The starting design is a 64-residue minibinder that lays two helices against its target, the bacterial PTS system fructose-specific EIIABC component.

Target sequence: MKLSDFVIRDSIIVDMQATTKEAAIREMVQGLNASGYLPDSEVESVIRAILGREELGSTGIGMGVAVPHTRHATLTRLIGTVALSRRGVDFAALDGDPVNIFFLLVSPQNQPGDHLRALENISRHLKDERFVSFLRQADDKAQVVQVLEDADQNTL

Starting binder: MSEEERRREEERRRRARMAKDEIADELLLLGAKVDRNPTPEAIKAYRELEEKVKRGYREANAEQ

This is the structural model for those sequences.
């Protein structure tokens, strides 16, 4: 499963305005809504579901990266976005540091295998220091898209 | 900054990457599974792995 299969390009955020966990999640979900991939009626329930998942434990896994995610009953396909934050977000990350790179994933509830495969693929690329470095340095959506495409092709 | 201070900082970053790479993706996947089916046993397993990750980061920031 490629990153470009579920990351909604028009929803990518290059310099997130939010600085707190809830605000960051809201900004990303609103981006999916604004891009046309999430109906108005679903925005609040998706935000609450992601926050609920975060209550188990932060998806800010360290080194400036977080992977907020949830399953949602009314979705029929995986959707996601990438968000970058220059100033950093207080996301209660496991290493105690701010988060600068987000991968957000919302999956259909009836596709748990695809949900886990997408998370595994995201995690695999996040182990690649070149991938993380290129994302951190991206200046616009086109550069973010290029990094994702290069990662999908193993040409970083 | 002295050369020794620079070397310590590089080693701290290296250890933090190792902690992240070693078990953080397992925690993410386990968390997704627990969120679907939150039994007390699954939550305990998640908390133990989470503490291992946090301890790895704390140890990476220490001189020891």
């Amino acid at each position: 499963m490629k990153l470009s299969d579920f990351v909604i390009r028009d929803s990518i955020i290059v310099d997130m305005q939010a600085t707190t966990k809830e605000a960051a999640i809201r900004e990303m979900v609103q981006g999916l809504n604004a891009s046309g991939y999430l109906p108005d009626s679903e925005v609040e329930s998706v935000i609450r579901a992601i926050l609920g998942r975060e209550e188990l434990g932060s998806t800010g896994i360290g080194m400036g990266v977080a992977v907020p995610h949830t399953r949602h009953a009314t979705l029929t396909r995986l959707i996601g976005t990438v968000a970058l934050s220059r100033r950093g977000v207080d996301f209660a990350a496991l290493d105690g540091d701010p988060v600068n790179i987000f991968f957000l994933l919302v999956s259909p509830q009836n596709q748990p295998g695809d949900h886990l495969r997408a998370l595994e693929n995201i995690s695999r690329h996040l182990k690649d220091e070149r991938f993380v470095s290129f994302l951190r340095q991206a200046d616009d959506k086109a550069q973010v898209v290029q990094v994702l495409e290069d990662a999908d092709q193993n040409t970083l | 900054m002295s050369e020794e201070e620079r070397r310590r900082e590089e080693e701290r970053r290296r250890r933090a990457r190792m902690a992240k790479d070693e078990i953080a993706d397992e925690l993410l996947l386990l968390g997704a599974k627990v969120d679907r089916n939150p039994t007390p046993e699954a939550i305990k397993a998640y908390r133990e792995l989470e503490e291992k990750v946090k301890r790895g980061y704390r140890e990476a920031n220490a001189e020891q």

The binder's first helix runs from the target's Met63 and Lys127, past Val67 and Leu119, to Arg71. Its second helix rests against the target's Leu56 and the loops carrying Ile61 and Leu94. All structures and binding effects here are computed, not measured. Each mutant is built on and compared with the current lead, initially the starting design.

## A24F+V34A+E50K

The binder's Ala24 grazes target Ile61, while its Val34 and Glu50 rest on target Leu56 and Leu94. Is A24F+V34A+E50K a good idea or a bad one? A bad one: predicted binding drops.

Phe24 reaches the target's Ile61, Ser123, Leu126 and Lys127, and Lys50 hydrogen-bonds to its Leu56 backbone. However, the binder's Ala34 and Arg47 largely let go of Leu56, which may outweigh those additions.

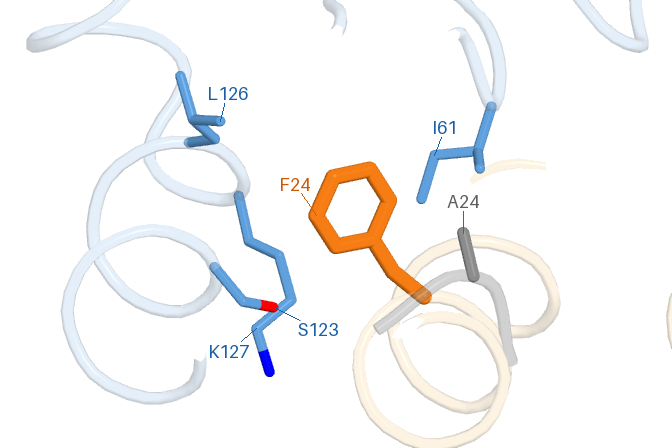
A24F beside target Ile61, Ser123, Leu126 and Lys127, with the old side chain gray, the new one orange and target residues blue. These views use one predicted model apiece and draw its polar contacts as dashes; the text follows the consensus of the predictions, so the two can differ.

## D25Y+A32E+V34G

On the binder, Asp25 pairs with target Lys127, Ala32 brushes the patch around target His69 and His115, and Val34 meets target Leu56. Gain, loss or no change from D25Y+A32E+V34G? A predicted loss.

Glu32 forms salt bridges with the target's Arg53 and Arg71 and hydrogen bonds with both histidines. But Tyr25 gives up a salt bridge, and Gly34 leaves Leu56 and may destabilize the helix. The effects cannot be separated.

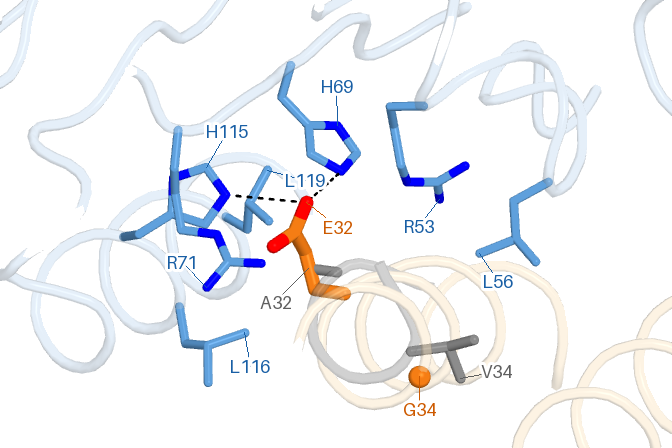
A32E and V34G, with target Arg53, Leu56, His69, Arg71 and His115.

## D21E

The binder's Asp21 lies against target Lys127. Is D21E enhancing, neutral or detrimental? Neutral, by prediction.

Glu21 touches target Met63 instead, apparently an even trade for a longer side chain of the same charge.

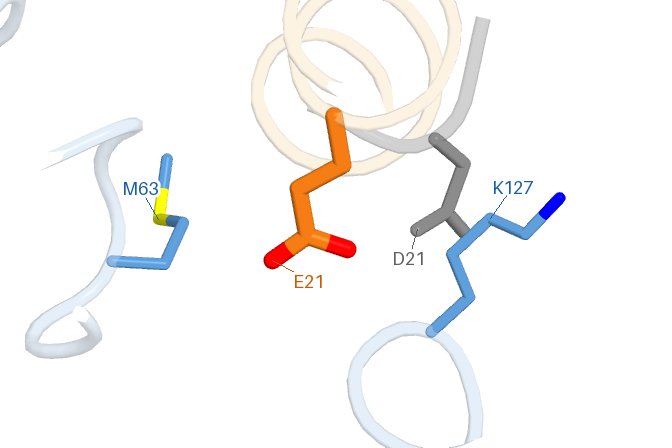
D21E with target Met63 and Lys127.

## R17Q+D21N+L28I

The binder's Arg17 forms a salt bridge with target Glu129, its Asp21 touches target Lys127, and its Leu28 sits against target Thr59 and Val67. Would I regret ordering R17Q+D21N+L28I? Not really; predicted binding is about the same.

Gln17 loses the bridge, Asn21 keeps its neighbor, and Ile28 meets target Thr59, Ile61 and Leu119. The bridge seems dispensable, and isoleucine preserves the hydrophobic character of position 28.

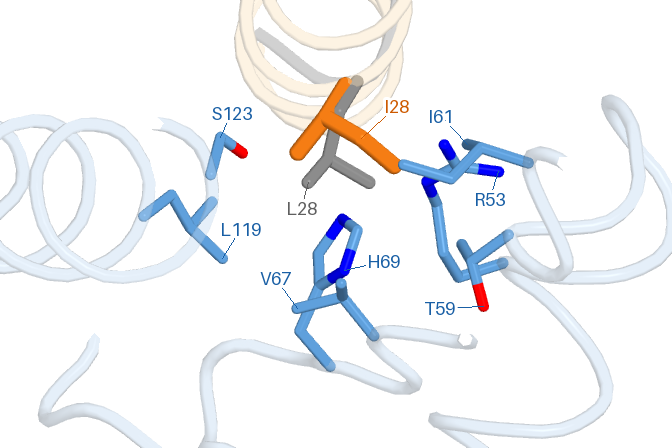
L28I among target Thr59, Ile61, Val67 and Leu119.

## A32K

The binder's Ala32 lightly touches the target's Arg53, His69, His115, Leu116 and Leu119. Suppose A32K were introduced: what would happen? Binding is predicted to weaken sharply.

The mutant cannot be placed reliably on the target, so its contacts are unknown. A long, positive side chain plausibly fits badly in a confined spot near target Arg53 and Arg71.

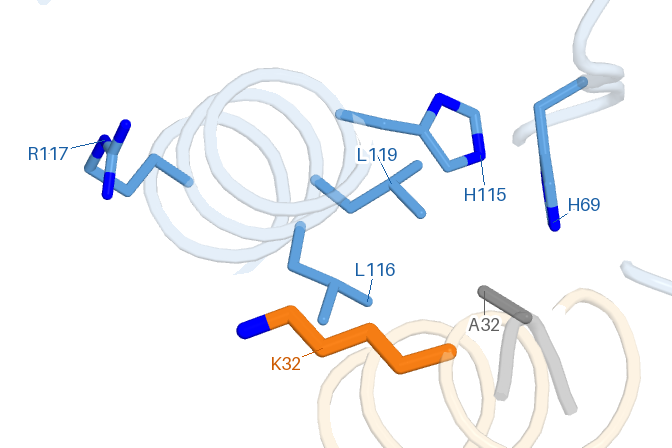
A32K laid onto the current lead's pose, with target His69, His115, Leu116, Arg117 and Leu119.

## D25K

The binder's Asp25 touches target Ser123 and forms a salt bridge with target Lys127. Is reversing its charge with D25K a good idea or a bad one? Neither, really: modelled binding holds steady.

Lys25 still touches both residues, and the binder's Glu22 takes over the bridge, which may compensate.

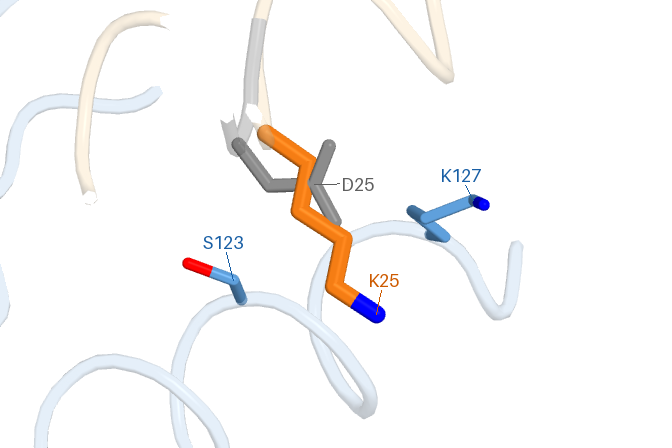
D25K with target Ser123 and Lys127.

## Y46A

Tyr46, on the binder's second helix, covers the target's Leu56 and Gly57. Gain, loss or no change from Y46A? A loss in computed binding.

Ala46 retains only Leu56, and the binder shifts, losing first-helix contacts with target Val67, Leu116 and Glu120. The large ring probably helps seat the whole binder.

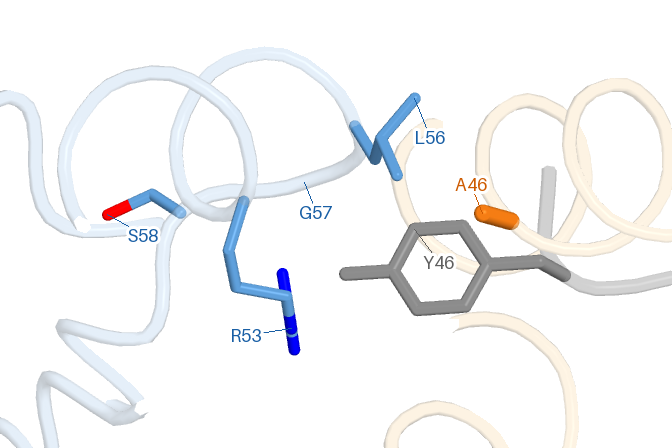
Y46A with target Arg53, Leu56, Gly57 and Ser58.

## R13K

The binder's Arg13 only skims target Met63. Would R13K be enhancing, neutral or detrimental? The prediction is neutral.

Lys13 makes the same glancing contact, so this swap between positive residues probably changes little that the target feels.

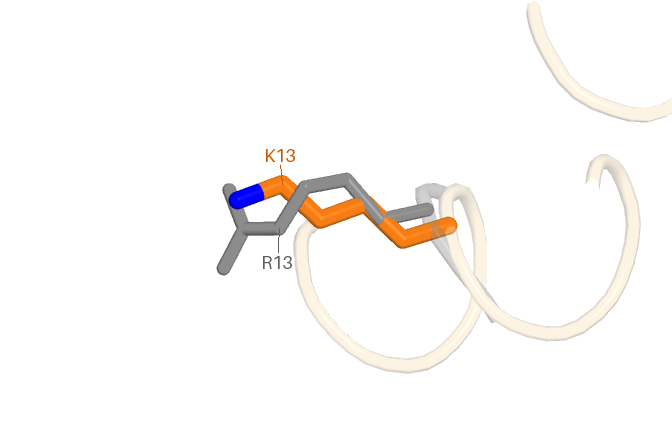
R13K, with no target residue close enough to draw.

## L29W

The binder's Leu29 nestles against Leu119 and Glu120 on a target helix. Is L29W something I'd regret ordering? Probably; predicted binding gets worse.

Trp29 leaves both for target Leu116. Its ring may be too bulky for the space that leucine occupies.

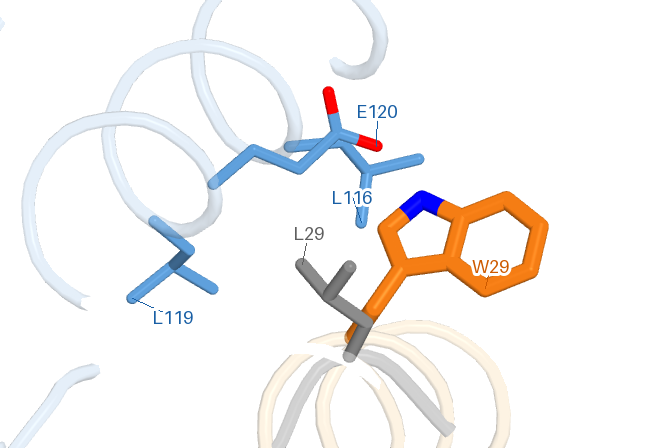
L29W with target Leu116, Leu119 and Glu120.

## D21F+R36M+E63I

The binder's Asp21 touches target Lys127, its Arg36 sits by target Pro112 and the like-charged Arg71, and its Glu63 has no lasting contact. What would happen with D21F+R36M+E63I? Binding is predicted to improve, and this mutant becomes the current lead.

Phe21 spreads over the target's Ile61, Gly62, Met63, Val65, Leu126 and Lys127. Met36 keeps its neighbors and adds target His115 and Leu116, while Ile63 stays off the interface. Covering nonpolar surface and relieving charge repulsion could both help, though this mutant cannot apportion the credit.

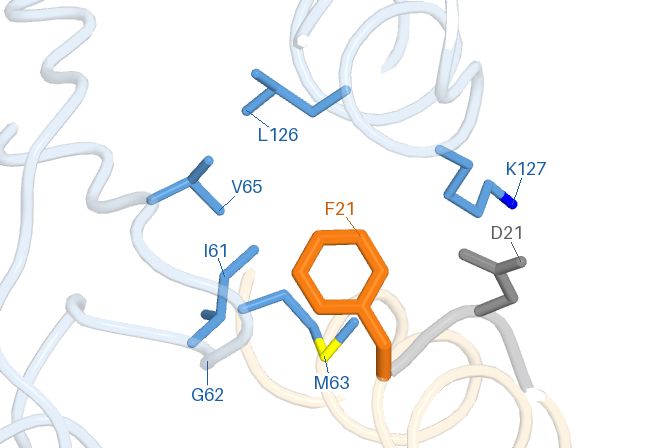
D21F with target Ile61, Met63, Val65, Leu126 and Lys127.

## R47G

In the current lead, Arg47 just brushes the target's Glu55 and Leu56. Good idea or bad to make R47G? Neither; predicted binding stays level.

Gly47 has no stable contact with the target, suggesting that the arginine adds little here.

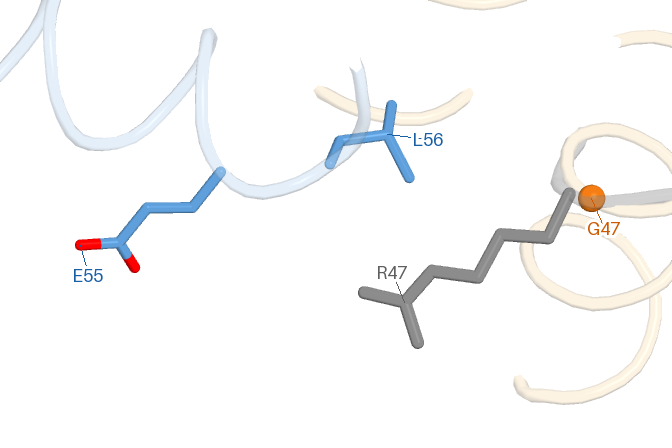
R47G with target Glu55 and Leu56.

## F21A

The binder's Phe21 covers the patch around target Ile61, Val65 and Leu126. Gain, loss or no change from F21A? Essentially no predicted change.

Ala21 merely grazes target Met63, so the contacts do not explain the result. The ring is apparently unnecessary for keeping the earlier gain, though it stays in the current lead.

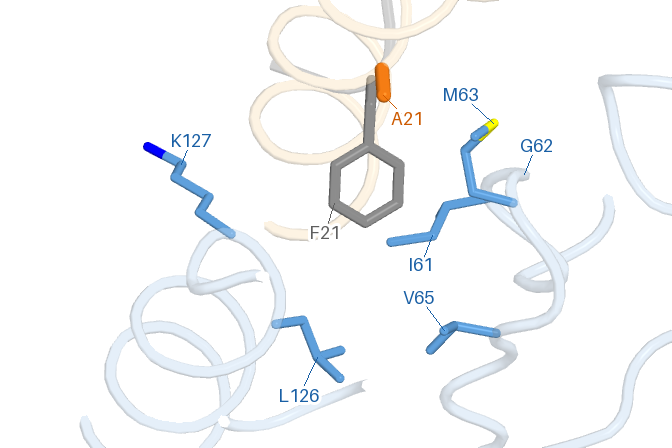
F21A with target Ile61, Met63, Val65 and Leu126.

## R17K+M36I+Y57W

The binder's Arg17 now pairs with target Asp95 and Asp97. Its Met36 lies by target Pro112 and His115, and its Tyr57 hydrogen-bonds to the target's Ile61 backbone. Is R17K+M36I+Y57W enhancing, neutral or detrimental? Neutral, as modelled.

Lys17 loses the salt bridges, Ile36 keeps Pro112 but not His115, and Trp57 retains the hydrogen bond. Each mutation preserves the side chain's general character, which may explain the tolerance.

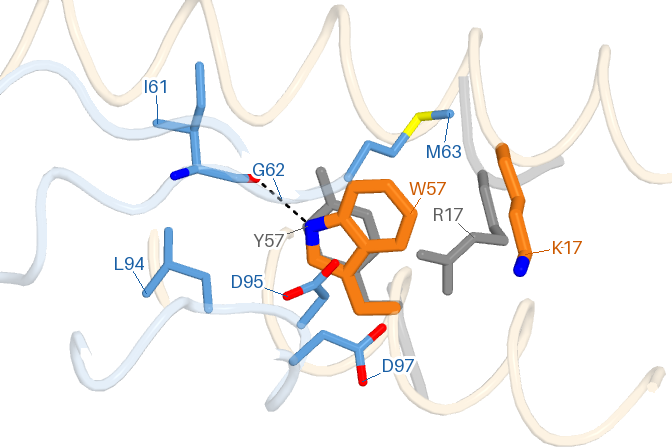
Y57W and R17K, with target Ile61, Met63, Leu94, Asp95 and Asp97.

## N61D

Near the binder's end, Asn61 makes faint contact with target Asp95. Would I regret ordering N61D? Not really; expected binding is unchanged.

Asp61 has no steady partner, and there was probably little to lose at this edge.

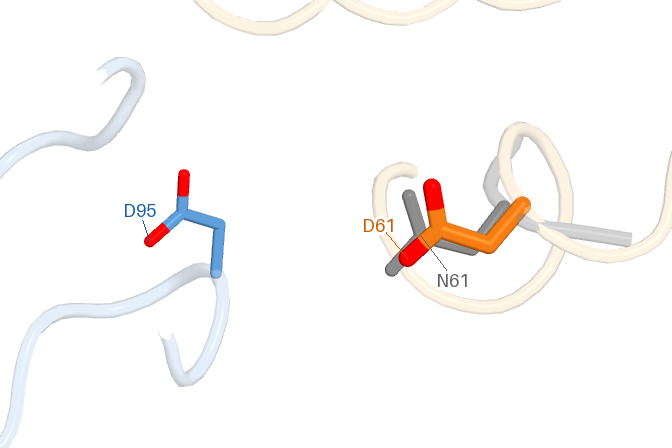
N61D with target Asp95.

## E9R

Glu9, early in the binder's first helix, makes no sustained contact with the target. Suppose E9R were introduced: what then? Predicted binding improves, and the mutation joins the current lead.

Arg9 also stays off the interface. Elsewhere, binder Glu22 meets target Lys127, and binder Arg17 loses its bridges to target Asp95 and Asp97. These contacts offer no clear explanation, though a longer-range charge effect is possible.

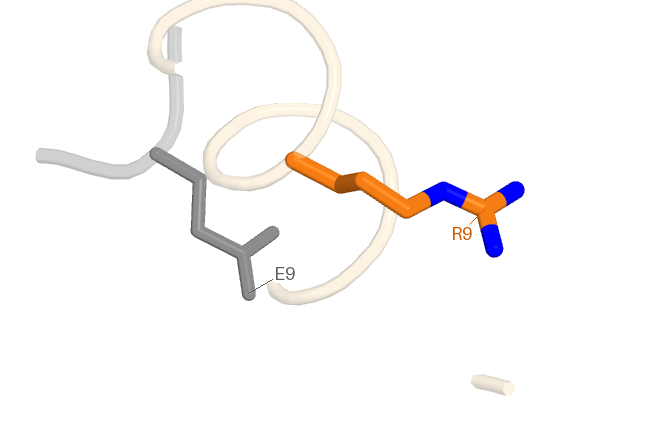
E9R, with no target residue near enough to show.

## M36A

The binder's Met36 leans on the target's Arg71, Pro112, His115 and Leu116. Is M36A a good idea or a bad one? Neither: computed binding holds.

Ala36 retains only a light touch on Arg71. Since isoleucine is also tolerated, any benefit of R36M may come more from removing arginine than from adding methionine.

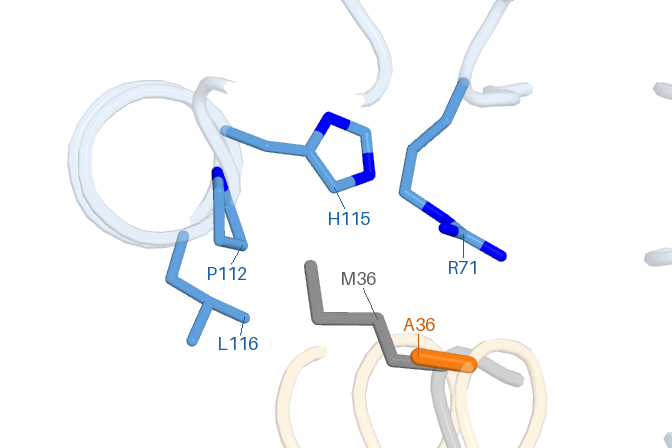
M36A with target Arg71, Pro112, His115 and Leu116.

## D25L

The binder's Asp25 still forms its salt bridge with target Lys127. Gain, loss or no change from D25L? A predicted gain, making this the current lead.

Leu25 settles against the target's Ile61, Ser123, Leu126 and Lys127. Hydrophobic contact seems worth more here than the charge pair. Neither lysine nor tyrosine at this position reaches Ile61 or Leu126, so shape probably matters too.

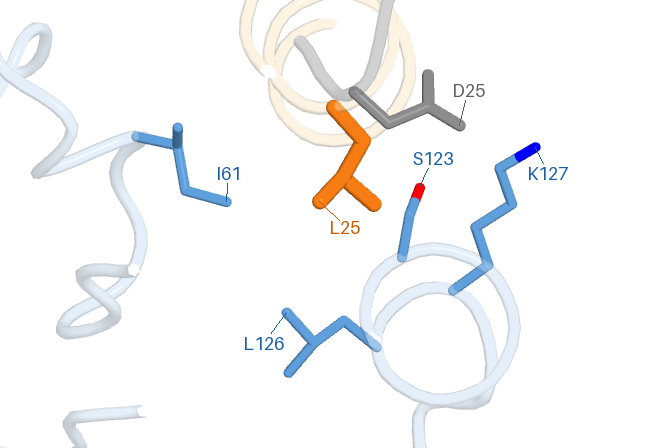
D25L with target Ile61, Ser123, Leu126 and Lys127.

## A19P+D35S+I43L

The binder's Ala19 has no steady contact, its Asp35 touches target Arg53, and its Ile43 now meets target Leu56. Is A19P+D35S+I43L enhancing, neutral or detrimental? Predicted affinity says neutral.

Ser35 and Leu43 loosen their contacts, while binder Arg47 returns to Leu56, perhaps compensating. Pro19 stays clear of the target, although proline within a helix remains a general folding risk.

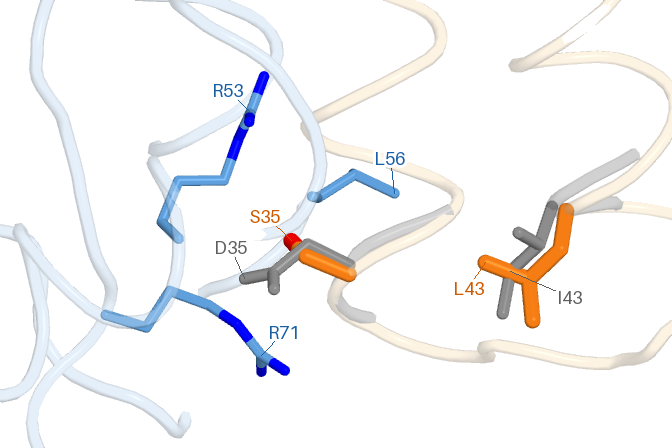
D35S and I43L, with target Arg53, Leu56 and Arg71.

## R17E+E22I+L28K

The binder's Arg17 rests on target Met63, its Glu22 skims target Lys127, and its Leu28 tucks against target Thr59, Ile61 and Val67. Would I regret ordering R17E+E22I+L28K? Very probably; predicted binding gets far worse.

Glu17 nearly leaves Met63, and Ile22 leans on Lys127. Lys28 abandons Ile61 and Val67 and hydrogen-bonds to the target's Ser58 backbone, while the binder's second helix loses contacts. A charge at this hydrophobic site is a likely cause, though it is not tested alone.

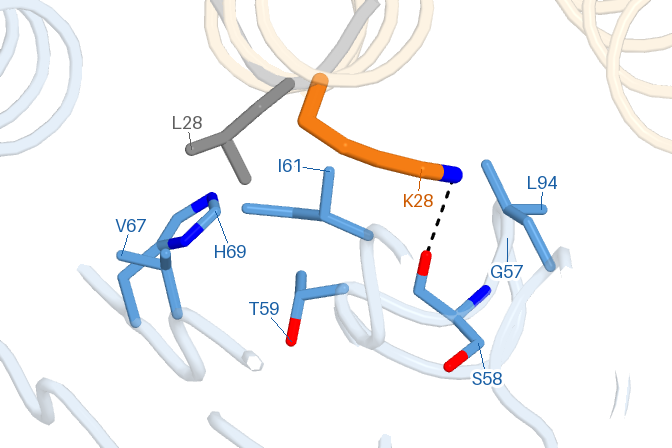
L28K with target Ser58, Thr59, Ile61, Val67 and Leu94.

## What this target wants

The best design carries E9R+D21F+D25L+R36M+E63I. Its interface is modelled with confidence, and it is predicted to bind far better than the start.

Final binder: MSEEERRRREERRRRARMAKFEIALELLLLGAKVDMNPTPEAIKAYRELEEKVKRGYREANAIQ

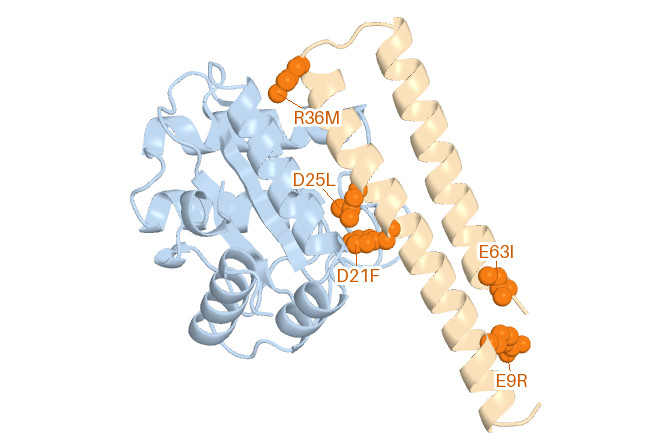
The final complex, with the target pale blue, the binder pale orange and side chains that differ from the start as orange spheres.

The predictions favor a hydrophobic face on the binder's first helix, built from medium-sized side chains. Leucine at 25, against target Ile61 and Leu126, has the most direct support. Leucine or isoleucine suits 28, and leucine beats tryptophan at 29. Alanine suits 32, while 36 accepts nonpolar residues of several sizes beside target Arg71.

On the second helix, the predictions favor keeping Tyr46 over target Leu56 and Gly57. Binder Val34 may help hold the same patch, although it is only ever shortened alongside other mutations. Position 57 keeps its backbone hydrogen bond with either tyrosine or tryptophan. Away from the interface, arginine is favored over glutamate at 9, for unclear reasons.

Binder positions 13, 21, 47 and 61 look tolerant, even though Phe21 makes extensive contact. The changes to avoid, by these predictions, are lysine at 32 and probably at 28, tryptophan at 29, and trimming Tyr46 or possibly Val34 away from the target's Leu56.